The target is an antitoxin Xre/MbcA/ParS toxin-binding domain-containing protein from Algiphilus sp.

Target sequence: MRTQYDVKLIAAILGLHHGREGYSKIWLSERMRQGLPGVSLVRVHQNVLGGNKEHLRPVASRSTLIRARRGSGPLSPSTSEKVVRLAQVWIQAQGVYKDDSKARRFLAEPHMMLRGLPPLTVAVTNRAGLEAVEQLIGRLRFGSAP

Starting binder: SRRERERRARELRRRAARGLAELAREGKETYREMVADPGSSPSYQRSTVRIMRSLARDEQAELERRLAAL

Computed backbone of the complex, before any changes:
């Protein structure tokens, strides 16, 4: 079960501001249903993916990124869900890996426990995929000395 | 004009300062919640610190890029 503080970290990564409502899962769900602002995609591309264009492909097309940089309209609900899932898995990977390059490599490289698929691709596809990657990260956390 | 560029620079800096202050406040609050939570681990606490630092660096780098473009 995710805690309340995960919503705050997701919002910070995505550049979302709650106004007077406070951060909650319901608040985030509504923002995703409405479509996240383009800045959220730009921020995950820069902060999580280090600007890597190839790693962005499972999340959004090149044309979507271009529109997001221009400030044109919100992201689709589908893209918004993928952006949130990317932020979620990034938070978990940061708890295991000691530097950003190792966390990015884990996300980008094929993994045997995921049928040879990259964790990034699996995590952003749907909820079950995200849960599978989170379980994998959990195993690494218990088996790894920090 | 020079005066218009100066006004834009002040607005960019003001906006960045608000963003950085918000990140600092939210990071401190989240960290306090984690330390008080018996289910929280040092790795979660480490993740919070690293993410908030990374976001602050990104905010400052973005400000610098926008100021250079004026």
């Amino acid at each position: 079960m995710r805690t309340q503080y995960d919503v705050k970290l997701i919002a910070a990564i995505l550049g979302l501001h709650h106004g007077r409502e406070g951060y909650s899962k319901i608040w985030l769900s509504e923002r995703m249903r409405q479509g996240l602002p383009g800045v959220s995609l730009v921020r995950v591309h820069q902060n999580v993916l280090g600007g890597n264009k190839e790693h962005l492909r499972p999340v959004a097309s090149r044309s979507t990124l271009i529109r997001a940089r221009r400030g044109s309209g919100p992201l689709s609900p589908s893209t918004s869900e993928k952006v949130v899932r990317l932020a979620q898995v990034w938070i978990q990977a940061q708890g295991v890996y000691k530097d950003d390059s190792k966390a990015r490599r884990f996300l980008a490289e094929p993994h045997m426990m995921l049928r040879g698929l990259p964790p990034l691709t699996v995590a952003v596809t749907n909820r079950a995929g995200l849960e599978a990657v989170e379980q994998l990260i959990g195993r690494l956390r218990f088996g790894s000395a920090p | 004009s020079r005066r218009e560029r100066e006004r834009r620079a002040r607005e960019l800096r003001r906006r960045a300062a608000r963003g950085l202050a918000e990140l600092a406040r939210e990071g401190k609050e989240t960290y306090r919640e984690m330390v008080a939570d018996p289910g929280s681990s040092p790795s979660y606490q480490r993740s919070t610190v690293r993410i908030m630092r990374s976001l602050a660096r990104d905010e400052q780098a973005e400000l610098e890029r926008r100021l250079a473009a004026l």

All structures and binding outcomes described here were predicted by computation, not measured.

The first mutant carried Y44F and R46F on the binder's second helix, where Tyr44 grazed the target's Tyr5 and Gln92, and Arg46 its Gly95. It came out level with the starting design in the prediction. Phe44 packed against the target's Tyr5, Asp6 and Leu9, while Phe46 only brushed Gln94. The extra packing brought no net gain, so neither swap was kept.

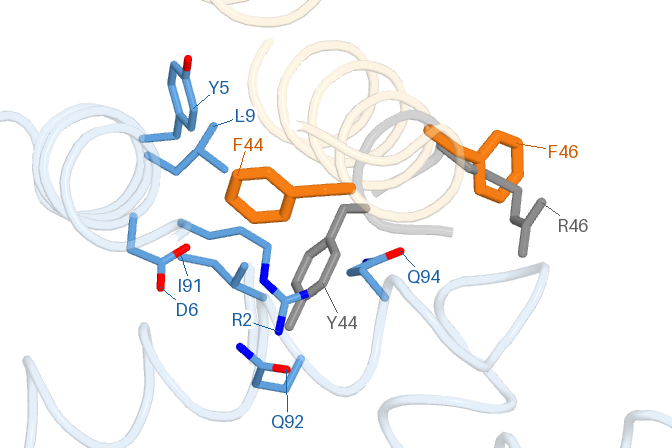
Y44F and R46F near the target's Tyr5, Asp6, Leu9 and Gln94, with old side chains gray, new ones orange and target residues blue. Here and below, any dashes link polar atoms that lie close in one sampled model; the text follows the consensus of the predictions, so the two can differ.

E33D, I51P and R57T came next. The binder's Glu33 had formed a salt bridge with the target's Lys8, Ile51 had packed against Ile13, Ile91 and Gln94, and Arg57 had skimmed Asp100. The prediction put this mutant behind, with no reliable binding pose. Proline probably disrupted the second helix, though the other swaps may have contributed.

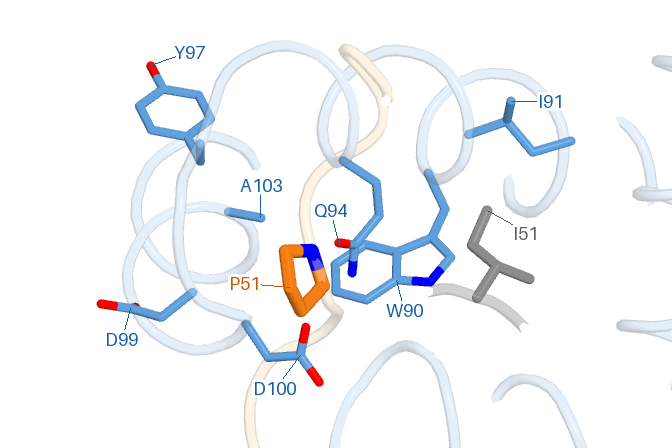
I51P laid onto the earlier pose, near the target's Trp90, Ile91 and Gln94.

R50I was paired with D58G. On the target, Arg50 had hydrogen-bonded to Gln94 and the Tyr97 backbone, packed on Lys98 and Asp99, and made a salt bridge with Asp100; the binder's Asp58 had hardly touched Gln46 and Asn47. The pair came out ahead in the prediction and became the best design so far. Ile50 rested on the target's Gln94 and Lys98, the Gly58 backbone hydrogen-bonded to Gln46, and Ile51 reached Leu9. A closer fit may have outweighed the lost polar contacts, but neither swap can be credited alone.

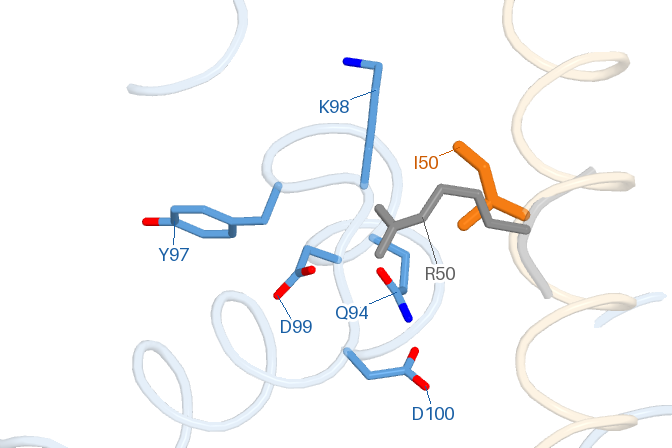
R50I beside the target's Gln94, Tyr97, Lys98, Asp99 and Asp100.

S54D replaced a binder serine that now hydrogen-bonded to the target's Asp100. It came out far behind in the prediction, and no dependable pose emerged. Putting one carboxylate beside another probably turned a hydrogen bond into repulsion.

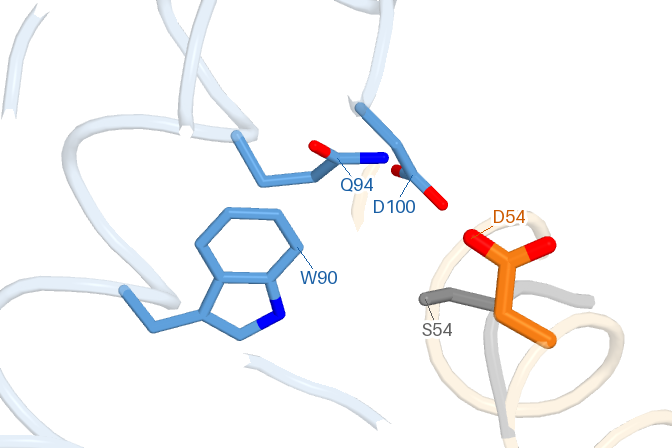
S54D near the target's Trp90, Gln94 and Asp100.

Y44E changed a binder tyrosine that by then lay against the target's Arg2. This mutant came out ahead in the prediction and was carried forward. Glu44 made only glancing contact with the target's Thr3 and Tyr5, which does not explain the gain. An acid may suit the neighborhood of Arg2, although no salt bridge appeared.

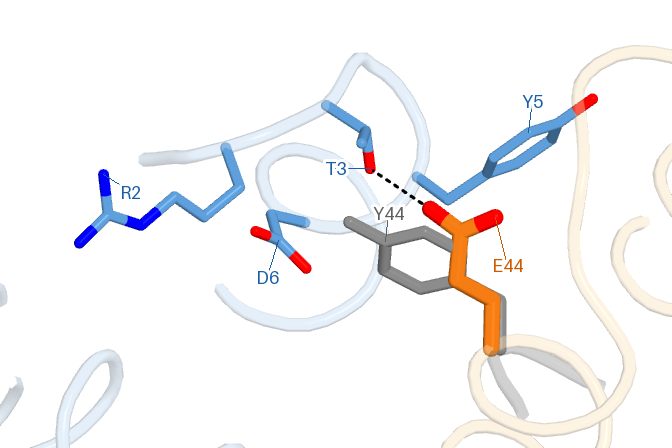
Y44E near the target's Arg2, Thr3, Tyr5 and Asp6.

L55N altered the second-helix leucine that packed against the target's Ala12, Ile13 and Asn47. In the prediction it came out far behind the best design so far. Asn55 still touched the target's Ile13 and hydrogen-bonded to the Ala12 backbone, but that bond was apparently poor payment for burying a polar amide on a largely hydrophobic patch.

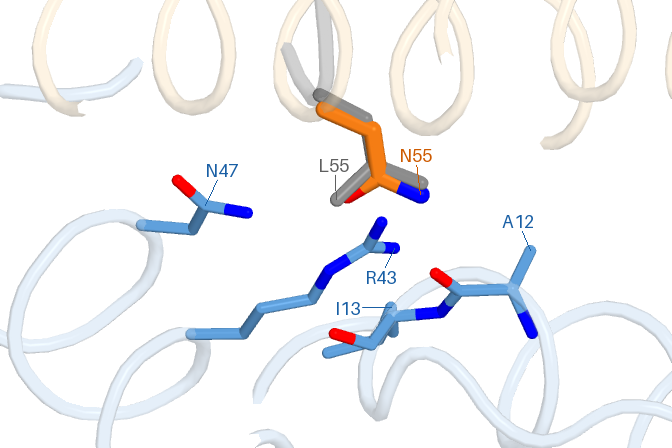
L55N among the target's Ala12, Ile13, Arg43 and Asn47.

Another mutant combined E33P, D37Y and I51L. Glu33 had paired with the target's Lys8, Asp37 in the binder's loop had hydrogen-bonded and packed against Tyr5, and Ile51 had nestled among Leu9, Ile13, Ile91 and Gln94. It came out far behind in the prediction, without a trustworthy pose. Proline in the first helix, lost polar anchors and a reshaped central side chain were all plausible causes.

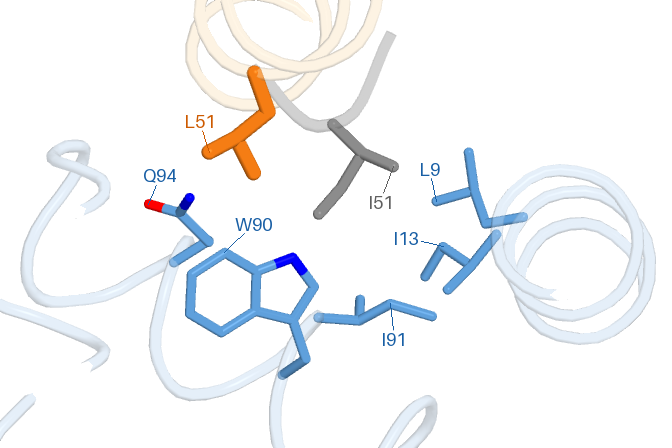
I51L laid onto the earlier pose, among the target's Leu9, Ile13, Ile91 and Gln94.

E44D and T48S trimmed the binder's Glu44, which grazed the target's Thr3 and Tyr5, and Thr48, which packed on Leu9. The predicted result was a tie, and both were set aside. Asp44 just reached the target's Thr3 and Ser48 loosened its contact with Leu9, suggesting that neither position depended on an exact fit.

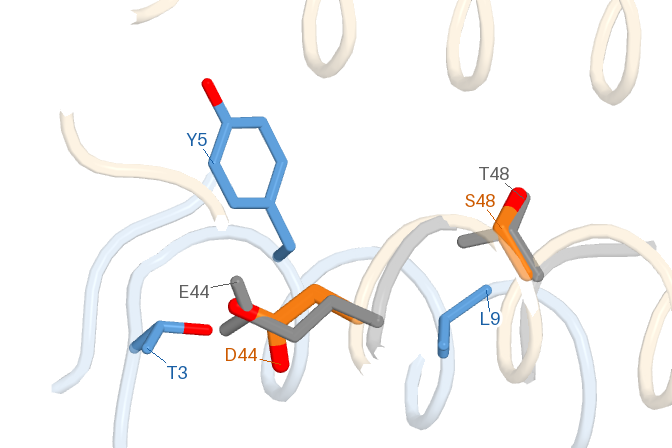
E44D and T48S near the target's Thr3, Tyr5 and Leu9.

E29G, R57K and E62A were tried together. The binder's Glu29 had no lasting target contact, Arg57 now formed a salt bridge with the target's Asp100, and Glu62 brushed Gln46. The prediction placed the trio far behind. Lys57 scarcely reached Asp100, while the other two positions kept much the same contacts. The lost salt bridge was a likely cost, though glycine may also have weakened the first helix.

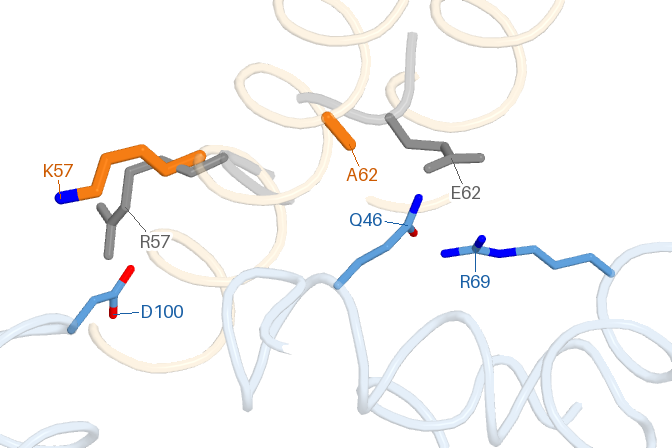
R57K and E62A near the target's Gln46, Arg69 and Asp100.

E22K and G58Y changed the binder's Glu22, by then without a steady partner, and Gly58, which lay lightly against the target's Gln46 and Asn47. This mutant came out far behind in the prediction. Lys22 hydrogen-bonded to the target's His17 and Tyr58 packed on Gln46 and Asn47, but the binder's Leu55 lost Asn47 and its Arg46 drew near the like-charged Lys98. The bulky ring may have pushed the second helix out of place.

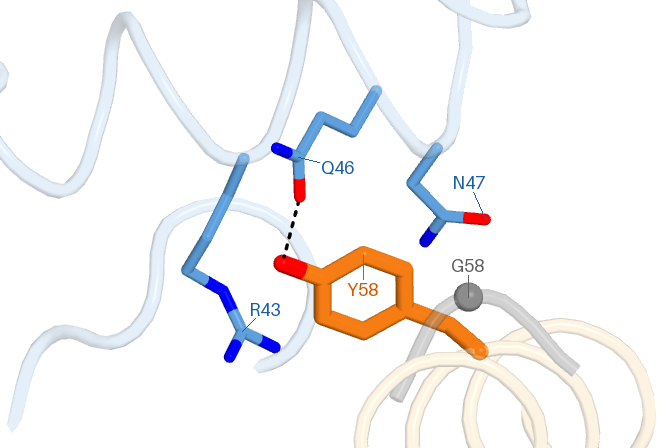
G58Y beside the target's Arg43, Gln46 and Asn47.

E26F replaced a first-helix glutamate that only skimmed the target's Ala12. It came out ahead in the prediction, giving a new best design so far. Phe26 packed against the target's Lys8, Ala12 and Tyr23, and the binder's Thr30 gained a hydrogen bond to Lys8. The ring seemed to cover nonpolar surface that glutamate had left open.

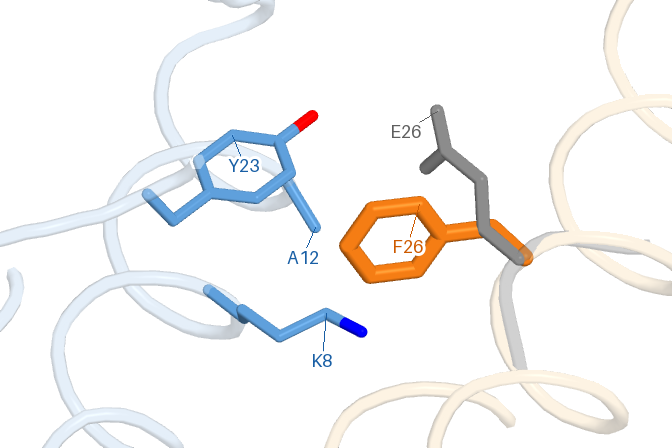
E26F against the target's Lys8, Ala12 and Tyr23.

A61R lengthened a binder residue that had grazed the target's Gln46. The mutant came out even in the prediction and was not kept. Arg61 formed a salt bridge with the target's Asp100 but also approached Arg104, so attraction and repulsion may have canceled.

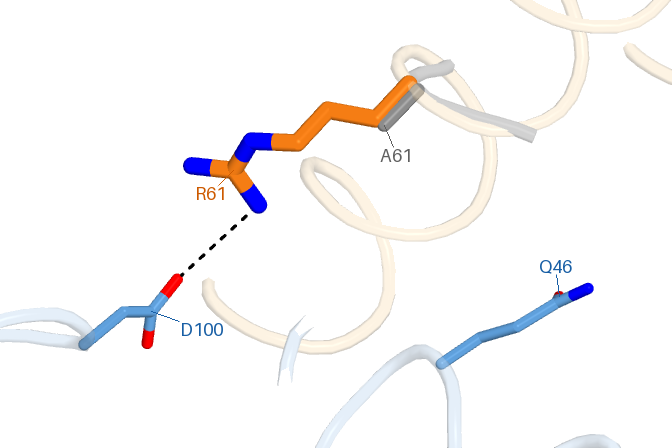
A61R near the target's Gln46 and Asp100.

L23I reshaped a first-helix leucine in faint contact with the target's Arg43. The prediction was essentially unchanged, so leucine stayed. Ile23 found no steady partner, as might be expected of a peripheral position, although the binder's Met52 picked up the target's Ala12.

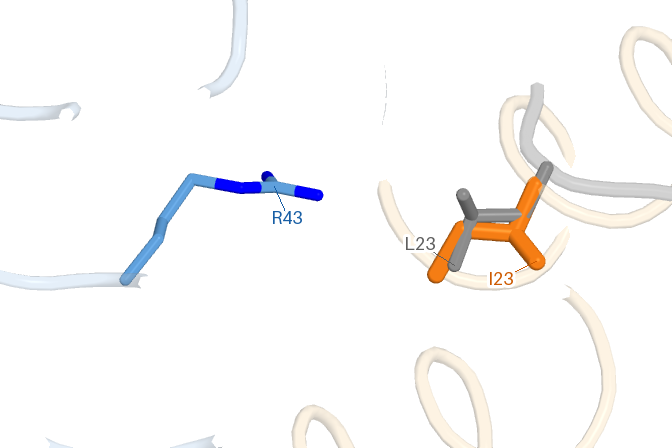
L23I near the target's Arg43.

R15Q, T30L and I50R followed. The binder's Arg15 had made no regular target contact, Thr30 had hydrogen-bonded and packed against the target's Lys8, and Ile50 had rested on Gln94 and Lys98. Together they came out ahead in the prediction, and all were carried forward. Leu30 spread across the target's Tyr5, Lys8 and Leu9, the restored Arg50 hydrogen-bonded to the Gln94 backbone and packed on Lys98, and Gln15 stayed clear. Broader hydrophobic cover and the backbone bond could each have helped, despite the binder's Thr48 losing its packing on Leu9.

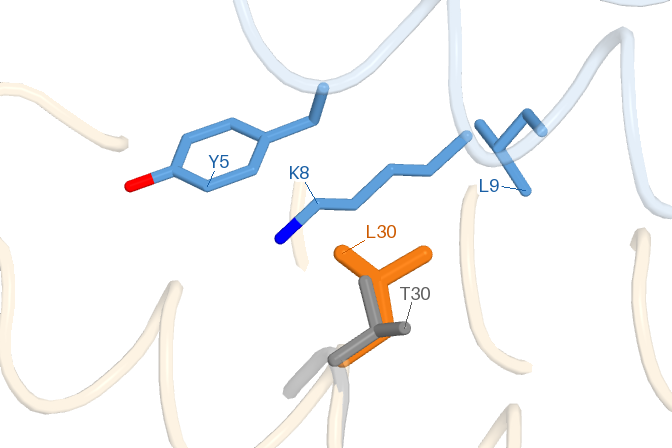
T30L against the target's Tyr5, Lys8 and Leu9.

A61R was tried on this updated binder, whose Ala61 still brushed the target's Gln46. It came out level in the prediction and was dropped. Arg61 now packed on the target's Gln46 and again sat near Arg104, whose positive charge may have offset the added contact.

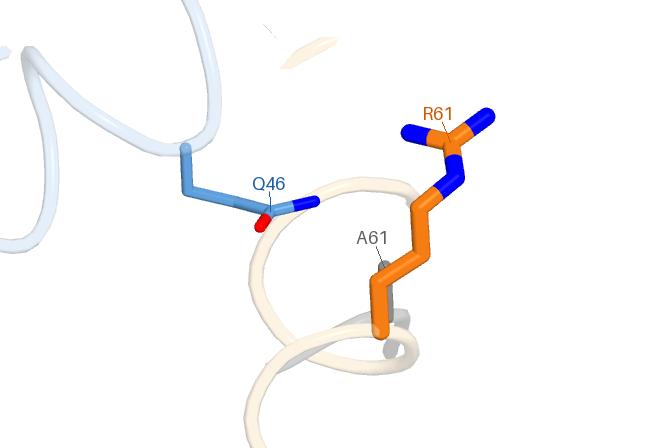
A61R beside the target's Gln46.

S47L and M52F changed the second helix, where Ser47 lightly touched the target's Ile91, Gln94 and Gly95, and Met52 packed on Ala12. This mutant came out ahead in the prediction and became the best design so far. Leu47 packed on the target's Gln94, and Phe52 covered both Leu9 and Ala12. The binder's Thr48 regained Leu9, while Arg50 added packing on Gln94 and a hydrogen bond to the Lys98 backbone. Jointly, the two swaps appeared to fill out the interface around Ile51.

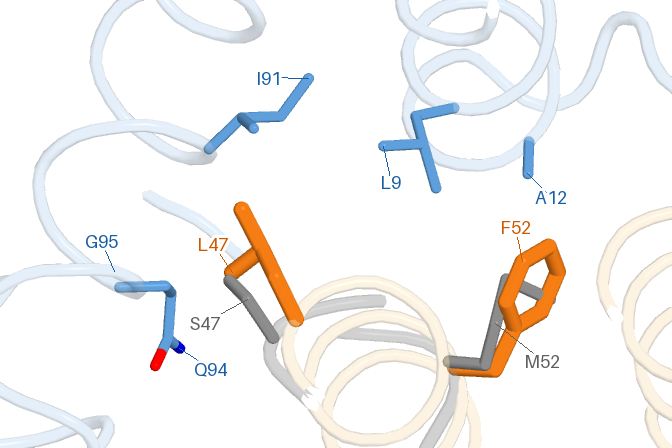
S47L and M52F near the target's Leu9, Ala12, Ile91, Gln94 and Gly95.

R25K, F26P and L47G were then combined. The binder's Arg25 had no stable partner, Phe26 lay on the target's Lys8, Ala12 and Tyr23, and Leu47 on Gln94. In the prediction they came out far behind. Lys25 remained uninvolved, Pro26 touched the target's His17 instead, and Gly47 merely grazed Tyr5. Besides removing packing, proline and glycine probably destabilized both helices.

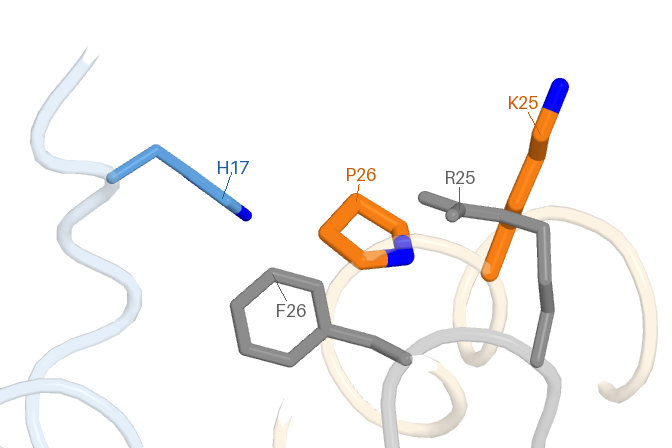
F26P and R25K near the target's His17, with the old binder laid onto the new pose.

F26W and L55H swapped the phenylalanine on the target's Lys8, Ala12 and Tyr23 and the leucine on its Ala12, Ile13 and Asn47. The prediction left this mutant far behind. Trp26 shifted onto the target's Ala11, Ala12, Gly15, Leu16 and His17, while His55 packed on Ile13 and hydrogen-bonded to Asn47 and Trp90. The binder's Ile51 lost Ile91, and Thr48 lost Leu9. As with Asn55, a polar group seemed ill suited here, though the larger tryptophan may share the blame.

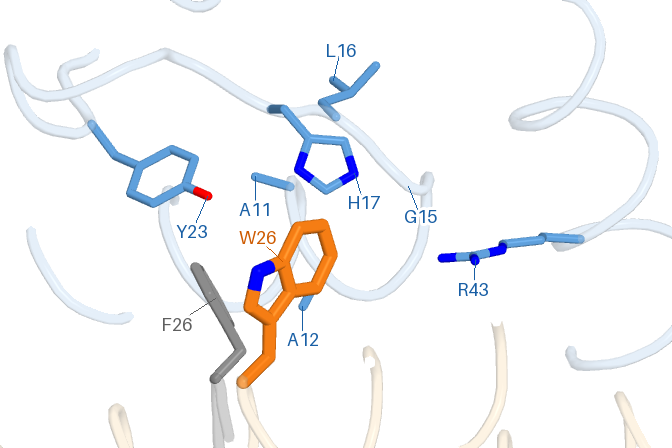
F26W near the target's Ala11, Ala12, Gly15, Leu16 and His17.

F26E and T48A removed the binder's ring from the target's Lys8, Ala12 and Tyr23 and its threonine from Leu9. The mutant came out about even in the prediction and was not adopted. Glu26 only brushed the target's His17, and Ala48 barely met Leu9. The contacts do not explain why this cost so little; perhaps Leu30 and Phe52 now supplied enough nearby packing.

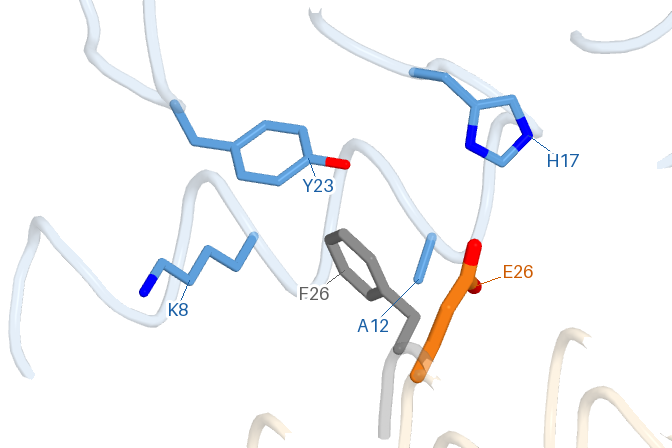
F26E near the target's Lys8, Ala12, His17 and Tyr23.

The best design overall was the mutant that introduced S47L and M52F, which also retained R15Q, E26F, T30L, Y44E and D58G. It came out far ahead of the start in the prediction, with a confidently modelled interface.

Final binder: SRRERERRARELRRQAARGLAELARFGKELYREMVADPGSSPSEQRLTVRIFRSLARGEQAELERRLAAL

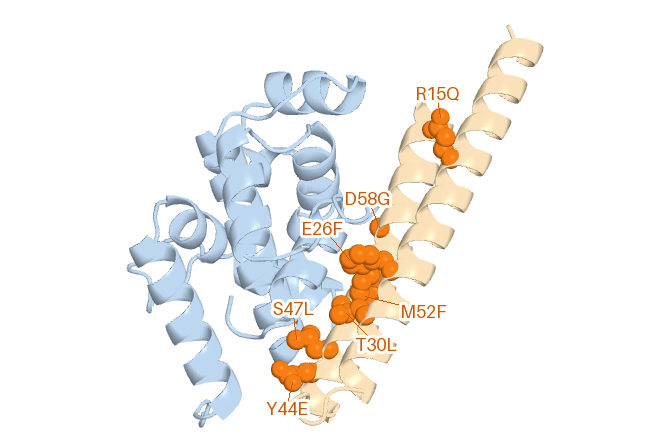
The final complex, with the target pale blue, the binder pale orange and side chains that differ from the start as orange spheres.

Overall, the predictions favored hydrophobic cover of the target's Tyr5, Leu9, Ala12, Ile13, Ile91 and Gln94. The binder's Ile51 and Leu55 formed the center, with the clearest evidence for a nonpolar side chain at 55. Leu30, Leu47 and Phe52 extended that cover, though each arrived with other swaps. Phe26 helped when introduced but later appeared dispensable.

Around this center, the favored designs kept an acidic Glu33 for the target's Lys8, Asp37 to hydrogen-bond to its Tyr5, and a small, neutral Ser54 and long, basic Arg57 for its Asp100. Binder position 50 accepted arginine or isoleucine, 44 did better with an acid than with tyrosine, and 48 tolerated smaller residues. The predictions argued most directly against an acid at 54 or a polar residue at 55. On the evidence of combined swaps, they also disfavored bulk at 58, proline in either helix, and glycine at 29 or 47.